The starting design was a 125-residue nanobody modelled against a DUF3489 domain-containing protein from Hyphomicrobiales.

Target sequence: MRSVESKAERVAAAKTPVKVDEPRAERVTKQERVLTLLSRTDGASIEEMMQATDWQQHSVRGFLAGTVKRKLGFLLTSLKLDDGVRRYRIETRRAR

Starting nanobody: QVQLQESGGGLVQAGGSLRLSCAASGGSLNLNVMGWFRQAPGKEREFVAASIKSYSFNYYADSVRGRFTISRDNAKNTVYLEMNSLKPEDTAVYYCAARRSEEGSLIDEEKYDFWGQGTQVTVSS

Here is the predicted structure of the unmutated complex.
């Protein structure tokens, strides 16, 4: 898992701070955590999803767009609460 | 050709519990999504719950969330629906559905390729 390229990426982290060596099983667990948060009645904020996964914001947003919306076809909605925090939720759609 | 067979339906009193099973057989059984739909008399078939293997994720219709639990046994190619706190409005024919693809909405019945024949669940008041 760790390699010379991984160390080089750490040296260049100021330019491309990307997490490179996440095991597949751990990634599936983190993906499941996000989907579970989004399925709650209250949904989740971007910050909550970042905390649950140790992902950066762009990775969370990429998962929402790529997997949640595009691949899984969920309707992803959001609501801004009184404290100004936006919470995202996957919506249930009726079969036609 | 994949075949799905439901079992576990029956008559139960309101507040009771029932466990449905759906066993898959035949063909290639790499079934990524397995789930349950139901159809009450005079109503359209509606989503109940689904389990997607790729993300280890289970999803529920709002009407059953907290009362029903979906689970699967991948070694047996079987999905279960544990139904608790049953209400008369849960009365329906329950259909097992499955697909190999991880792509597509879990709640859209048109995204499912294989269907069981259904098992009747009747909840008396």
């Amino acid at each position: 898992m760790r390699s010379v390229e991984s160390k080089a990426e750490r040296v260049a982290a100021a330019k491309t701070p990307v997490k490179v060596d996440e095991p597949r099983a751990e990634r599936v667990t983190k993906q499941e955590r996000v989907l579970t948060l989004l399925s709650r009645t209250d949904g989740a904020s971007i910050e909550e999803m970042m905390q649950a996964t140790d992902w950066q914001q762009h990775s969370v947003r990429g998962f929402l767009a790529g997997t949640v919306k595009r691949k899984l076809g969920f309707l992803l909605t959001s609501l801004k609460l009184d404290d100004g925090v936006r919470r995202y939720r996957i919506e249930t759609r009726r079969a036609r | 050709q994949v075949q799905l067979q439901e079992s576990g339906g029956g008559l139960v009193q309101a507040g009771g519990s029932l466990r449905l099973s759906c066993a898959a057989s035949g063909g290639s059984l790499n079934l990524n999504v397995m789930g349950w739909f139901r159809q009450a008399p005079g109503k359209e078939r509606e989503f109940v719950a689904a389990s997607i293997k790729s993300y280890s994720f289970n999803y529920y219709a709002d009407s059953v969330r907290g009362r029903f639990t979906i689970s699967r046994d991948n070694a047996k190619n079987t999905v279960y629906l544990e139904m608790n706190s049953l209400k008369p409005e849960d009365t329906a024919v329950y259909y097992c559905a499955a697909r190999r693809s991880e792509e597509g909405s879990l709640i859209d019945e048109e995204k499912y390729d294989f269907w069981g024949q259904g098992t009747q669940v009747t909840v008396s008041s």

All structures and outcomes here were computed, and no binding was measured. Residues are numbered sequentially along each chain, not by an antibody scheme, and belong to the nanobody unless marked as the target's.

In CDR2, Y55 and F57 lay against the target's helices around L35, while Y59 reached target S39, F74 and I90. CDR3 ran past target K71, L72 and F74 toward the target's C-terminus. From the framework, D62 formed a salt bridge with target R89, and R65 hydrogen-bonded to the backbone of target S39.

## Design 1: S101T and E102D

In CDR3, S101 had no consistent partner, while E102 rested against target K71 and formed a salt bridge with it. Binding was evaluated for S101T with E102D, and the pair was predicted to help. T101 still made no lasting contact, D102 kept the bridge, and R65 lost its hydrogen bond. The shorter acid may have held the lysine with less flexibility, although neither swap was tested alone. This became the working design.

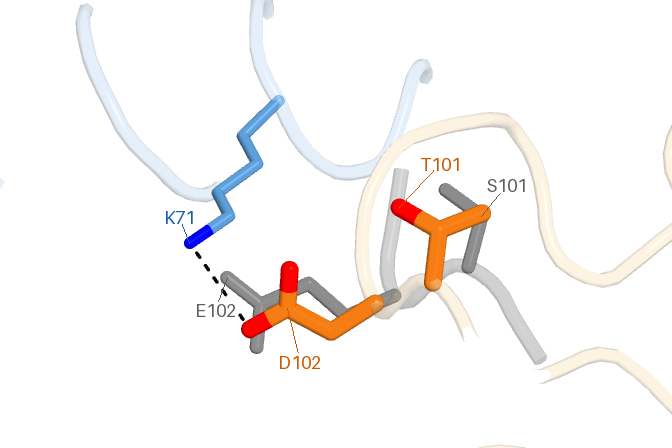
S101T and E102D near target K71, with old side chains gray, new ones orange and target residues blue. The close-ups each come from a single predicted structure, whose polar contacts are dashed; the text follows the consensus of the predictions, so the two can differ.

## Design 2: Y55D and S56R

Y55 nestled against target Q31, L35, T67 and L72, while its CDR2 neighbour S56 grazed target V28 and E32. One would expect the Y55D and S56R variant to bind far more weakly than the working design. It could not be placed reliably, possibly because a charge had replaced a ring on a partly hydrophobic surface.

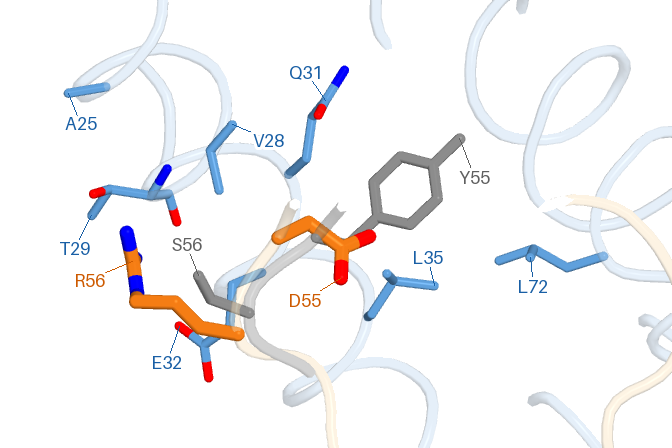
Y55D and S56R laid onto the earlier pose, near target V28, Q31, E32, L35 and L72.

## Design 3: F57L and Y59K

F57 touched target L35 and F74, while Y59 lay against target F74 and I90 and hydrogen-bonded to target T92. Given F57L and Y59K, the variant was expected to fall far short of the working design. No dependable pose emerged. Removing both rings probably uncovered this hydrophobic patch, but their contributions could not be separated.

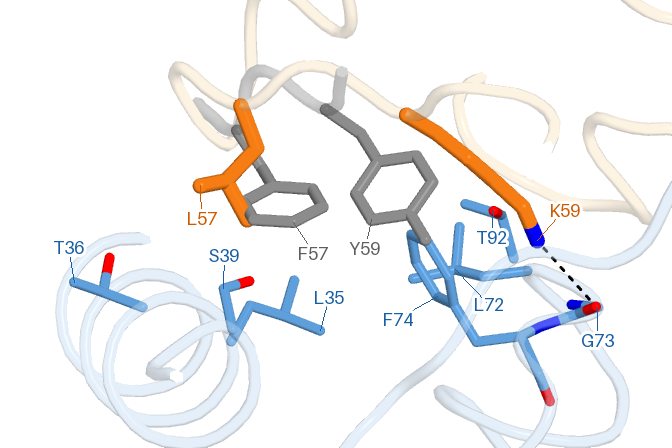
F57L and Y59K near target L35, S39, F74 and T92.

## Design 4: D102P

D102 paired with the positive charge of target K71. Against the working design, the prediction for D102P was much weaker binding. The nanobody shifted, and proline only brushed target L72. Besides removing the salt bridge, it may have distorted the loop.

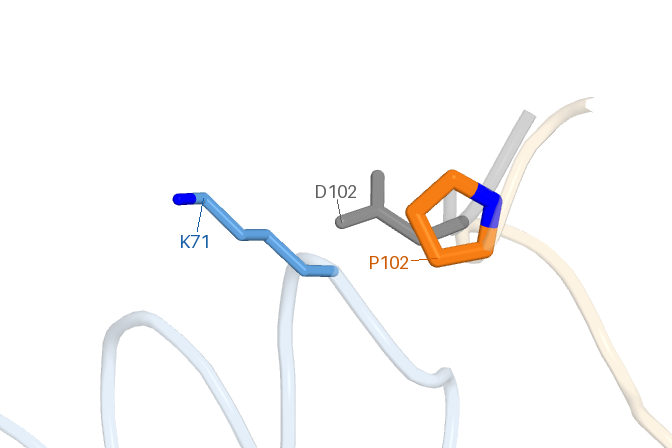
D102P beside target K71.

## Design 5: D102S

D102S replaced the same salt-bridging aspartate with a small, neutral side chain. It produced looser predicted binding than the working design. Serine scarcely reached target K71 and L72, suggesting that the charge mattered even without proline's backbone constraint.

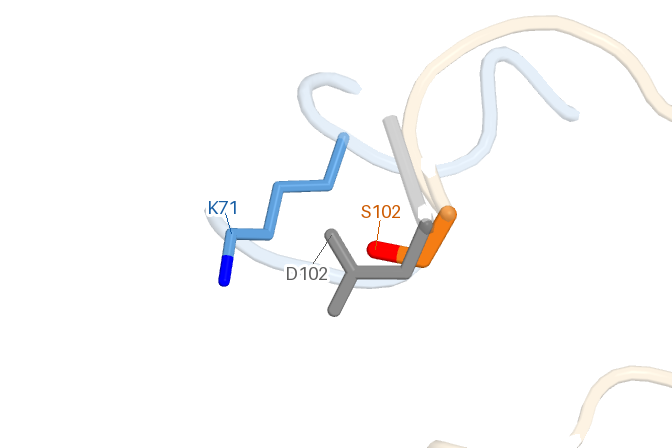
D102S beside target K71.

## Design 6: Y59G and S105G

Y59 engaged target F74, I90 and T92, while S105 in CDR3 skimmed target L72 and G73. The form carrying Y59G and S105G was predicted to perform far worse than the working design. In a shifted pose, G59 had no stable contact, and G105 made a backbone hydrogen bond with target L72. The missing ring was the likelier cause, though the swaps were not isolated.

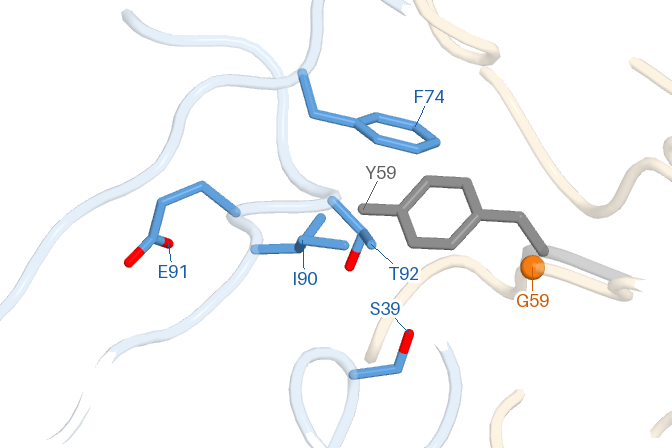
Y59G near target S39, F74, I90, E91 and T92.

## Design 7: L106V

L106 in CDR3 leaned on F74 in a target loop. When evaluated, L106V neither clearly helped nor hurt predicted binding. Valine kept that contact, although I107 lost its packing on target R93. A smaller hydrophobic group apparently sufficed, but the working design retained leucine.

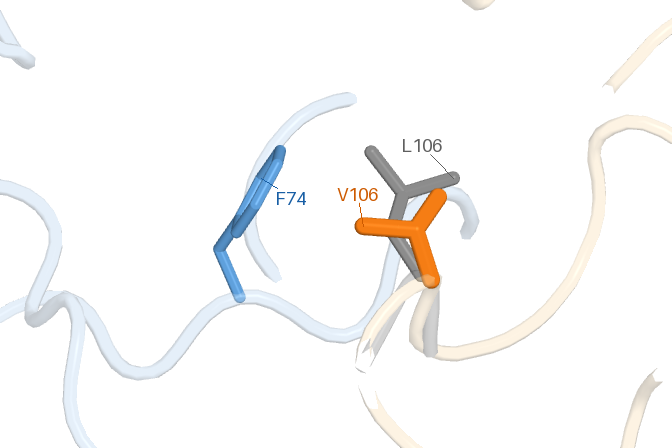
L106V beside target F74, with the old binder laid onto the new pose.

## Design 8: S105L

S105 made only glancing contact with target L72 and G73. One would expect the S105L variant to bind much more weakly than the working design. Its placement was uncertain, perhaps because leucine found little room so near the target's backbone.

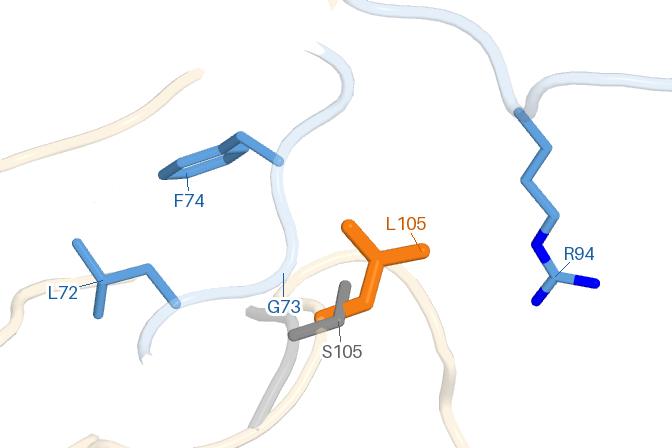
S105L near target L72, G73, F74 and R94.

## Design 9: L106P

L106 still rested on target F74. Given L106P, the variant was expected to surpass the working design. Proline kept that contact as the pose shifted, and S105 settled against target G73. Proline's ring may have stiffened CDR3 while offering a nonpolar face to the phenylalanine. The swap was carried forward.

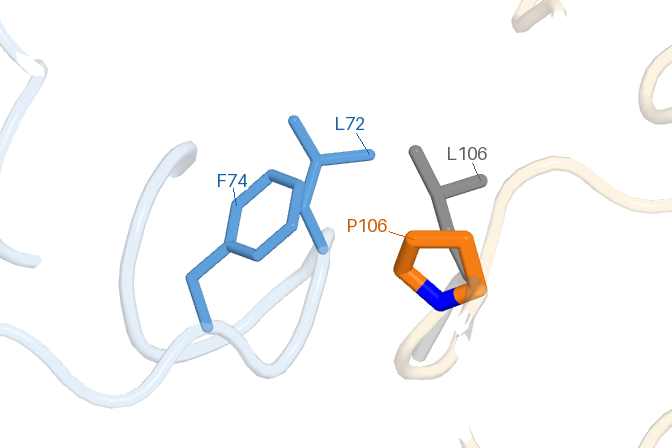
L106P near target L72 and F74.

## Design 10: Y55D and S56Y

Y55 now hydrogen-bonded to target K71 in addition to its helix packing, and S56 remained at the fringe of target V28 and E32. Y55D with S56Y came out far weaker than the working design in the prediction, with no trustworthy pose. The same result with a different residue at 56 pointed toward Y55D, without proving it responsible.

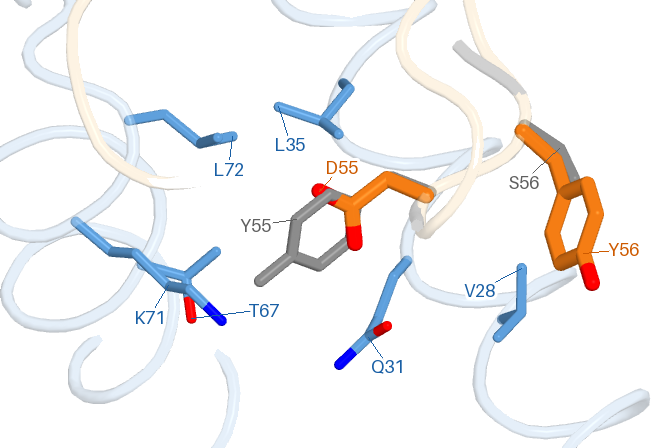
Y55D and S56Y laid onto the earlier pose, near target V28, Q31, L35, K71 and L72.

## Design 11: Y59R

Y59 covered target F74, I90 and T92 and hydrogen-bonded to the backbone of target E91 and T92. Y59R produced much looser modelled binding than the working design. Arginine retained the contacts with target F74 and E91, and R65 regained its bond to target S39, but the packing on target I90 and T92 disappeared. Polar bonds seemingly could not replace a broad aromatic surface.

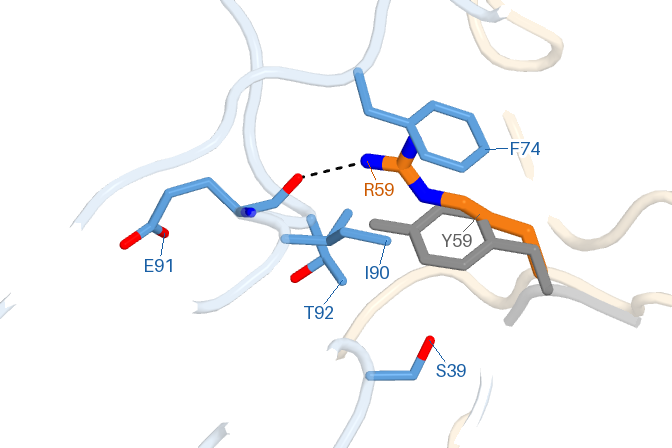
Y59R near target S39, F74, I90, E91 and T92.

## Design 12: D102S

D102 still bridged to target K71, now with P106 in the loop. In this setting, the D102S form was predicted to perform worse than the working design. Serine only grazed target K71 and L72, and Y55 lost its bond to that lysine. The acid may therefore also have positioned the lysine for Y55.

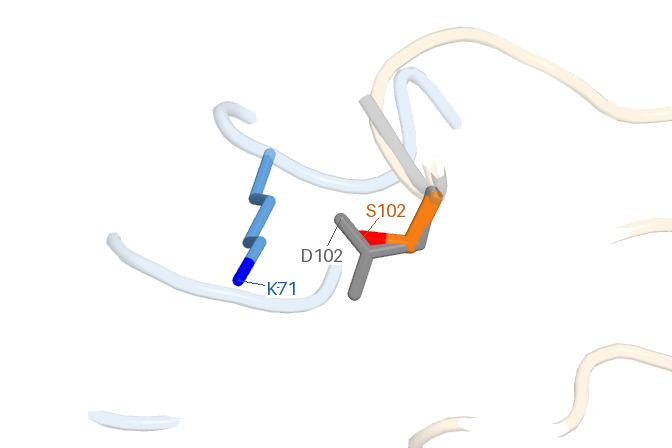
D102S next to target K71.

## Design 13: G104I

G104 in CDR3 was hydrogen-bonded to target K71, backbone to backbone. Binding was computed for G104I, which hurt it greatly. The backbone bond survived, but Y55 lost its bond to target K71. These contacts hardly explained so large an effect, and the loop may have needed glycine's small size or unusual backbone angles.

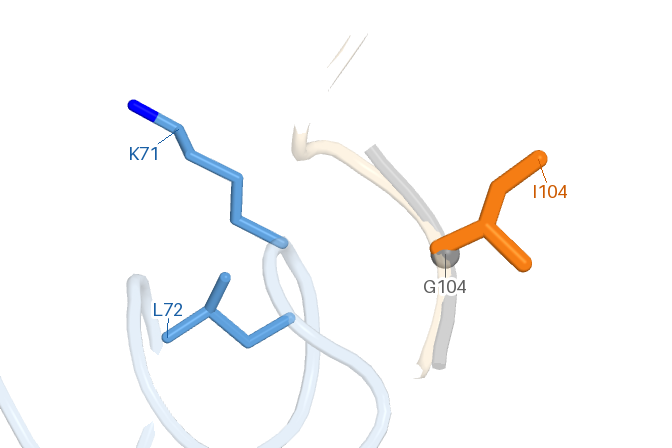
G104I near target K71 and L72.

## Design 14: E103P

E103 in CDR3 lay alongside target K71. One would expect far weaker binding from E103P than from the working design. Proline hardly met the lysine, which also lost its hydrogen bond with Y55 and its salt bridge with D102. A constrained backbone here probably disturbed the whole cluster.

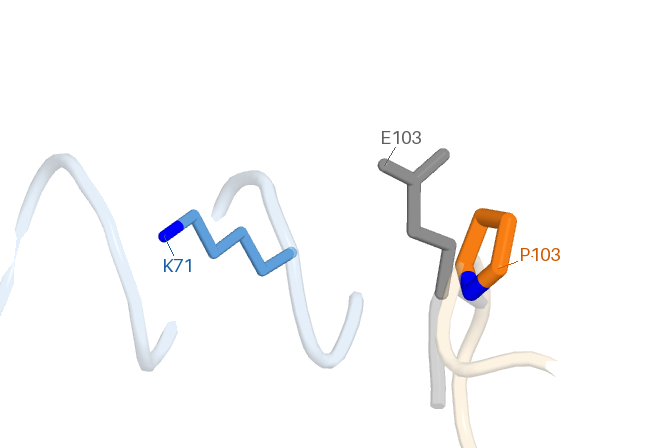
E103P beside target K71.

## Design 15: P106T

P106 sat against target F74. Given P106T, the variant was expected to fall short of the working design. Threonine only skimmed target L72 and F74, and S105 lost a backbone hydrogen bond with target L72. Leucine, valine and proline had all packed here, suggesting a preference for nonpolar side chains.

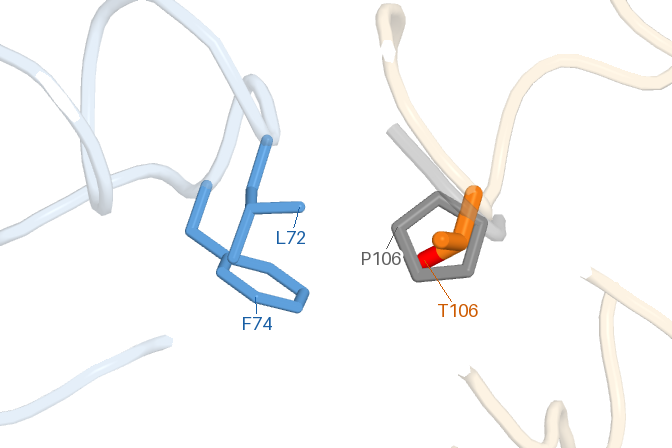
P106T near target L72 and F74.

## Design 16: S56N

S56 lightly touched V28 and E32 on a target helix. S56N and the working design were about equivalent in predicted binding. Asparagine packed against target E32 and hydrogen-bonded to it, but that bond may merely have replaced one with water. The swap was not kept.

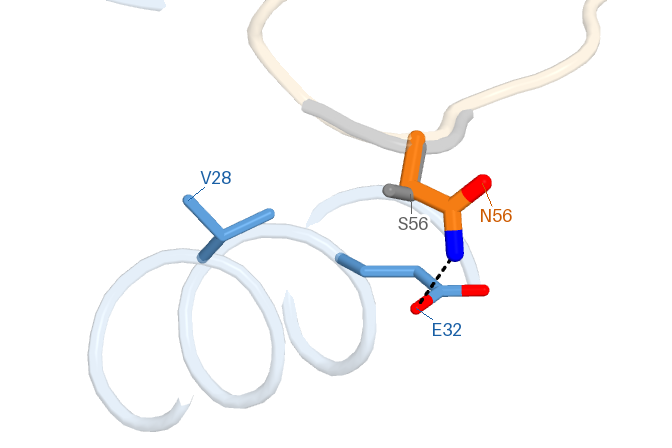
S56N near target V28 and E32.

## Design 17: Y55T

Y55 spanned target Q31, L35, T67 and L72 and bonded to target K71. Y55T produced far looser predicted binding than the working design, and no reliable pose. This single swap supported the tyrosine's importance, as threonine was presumably too short to cover the patch or reach the lysine.

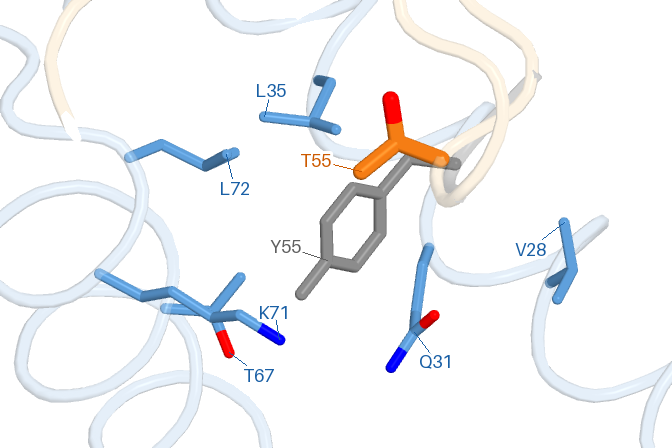
Y55T laid onto the earlier pose, near target Q31, L35, T67, K71 and L72.

## Design 18: I107A

I107 in CDR3 lay against target R94, near the chain's end. The I107A form was predicted to perform better than the working design. Alanine rested on target T92, F57 gained packing on target S39 and I90, and R65 recovered its bond to target S39. In exchange, Y59 and D62 lost hydrogen bonds to target E91 and T92, respectively, and S105 no longer packed against target G73. Less bulk may have let CDR2 seat more closely. The swap was kept.

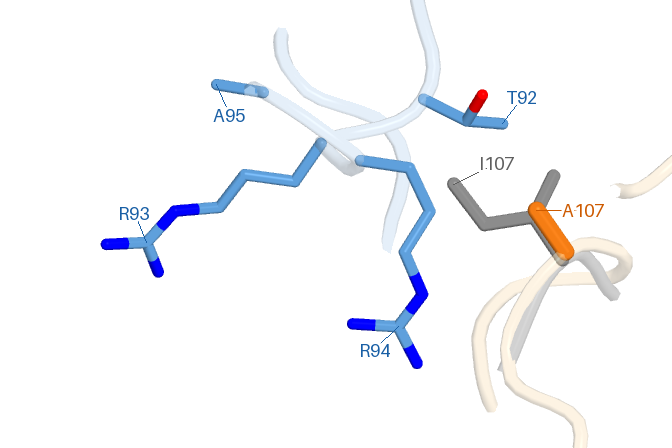
I107A near target T92, R93, R94 and A95.

## The final design

Design 18 was the best overall, combining S101T, E102D, L106P and I107A. It was predicted to bind far better than the start, with a confidently modelled interface.

Final nanobody: QVQLQESGGGLVQAGGSLRLSCAASGGSLNLNVMGWFRQAPGKEREFVAASIKSYSFNYYADSVRGRFTISRDNAKNTVYLEMNSLKPEDTAVYYCAARRTDEGSPADEEKYDFWGQGTQVTVSS

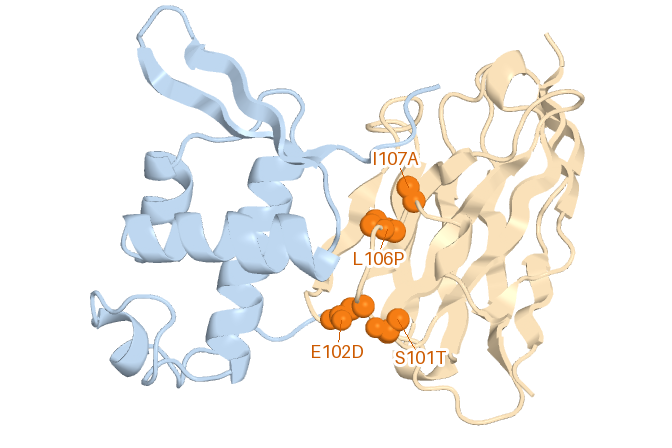
The final complex, with the target pale blue, the nanobody pale orange and the side chains changed from the start as orange spheres.

The predictions favored an aromatic CDR2, with Y55 on the helical patch around target L35 and L72, and Y59 over target F74 and I90. F57 packed between them, though it was never changed alone. In CDR3, they favored an acid at 102 facing target K71, with E103 alongside and small residues at 104 and 105 making backbone bonds. Position 106 suited a nonpolar side chain, proline above the others tried, and 107 suited alanine over isoleucine. They argued against replacing either tyrosine, neutralizing 102, putting proline at 102 or 103, adding bulk at 104 or 105, or presenting a polar residue at 106 to target F74.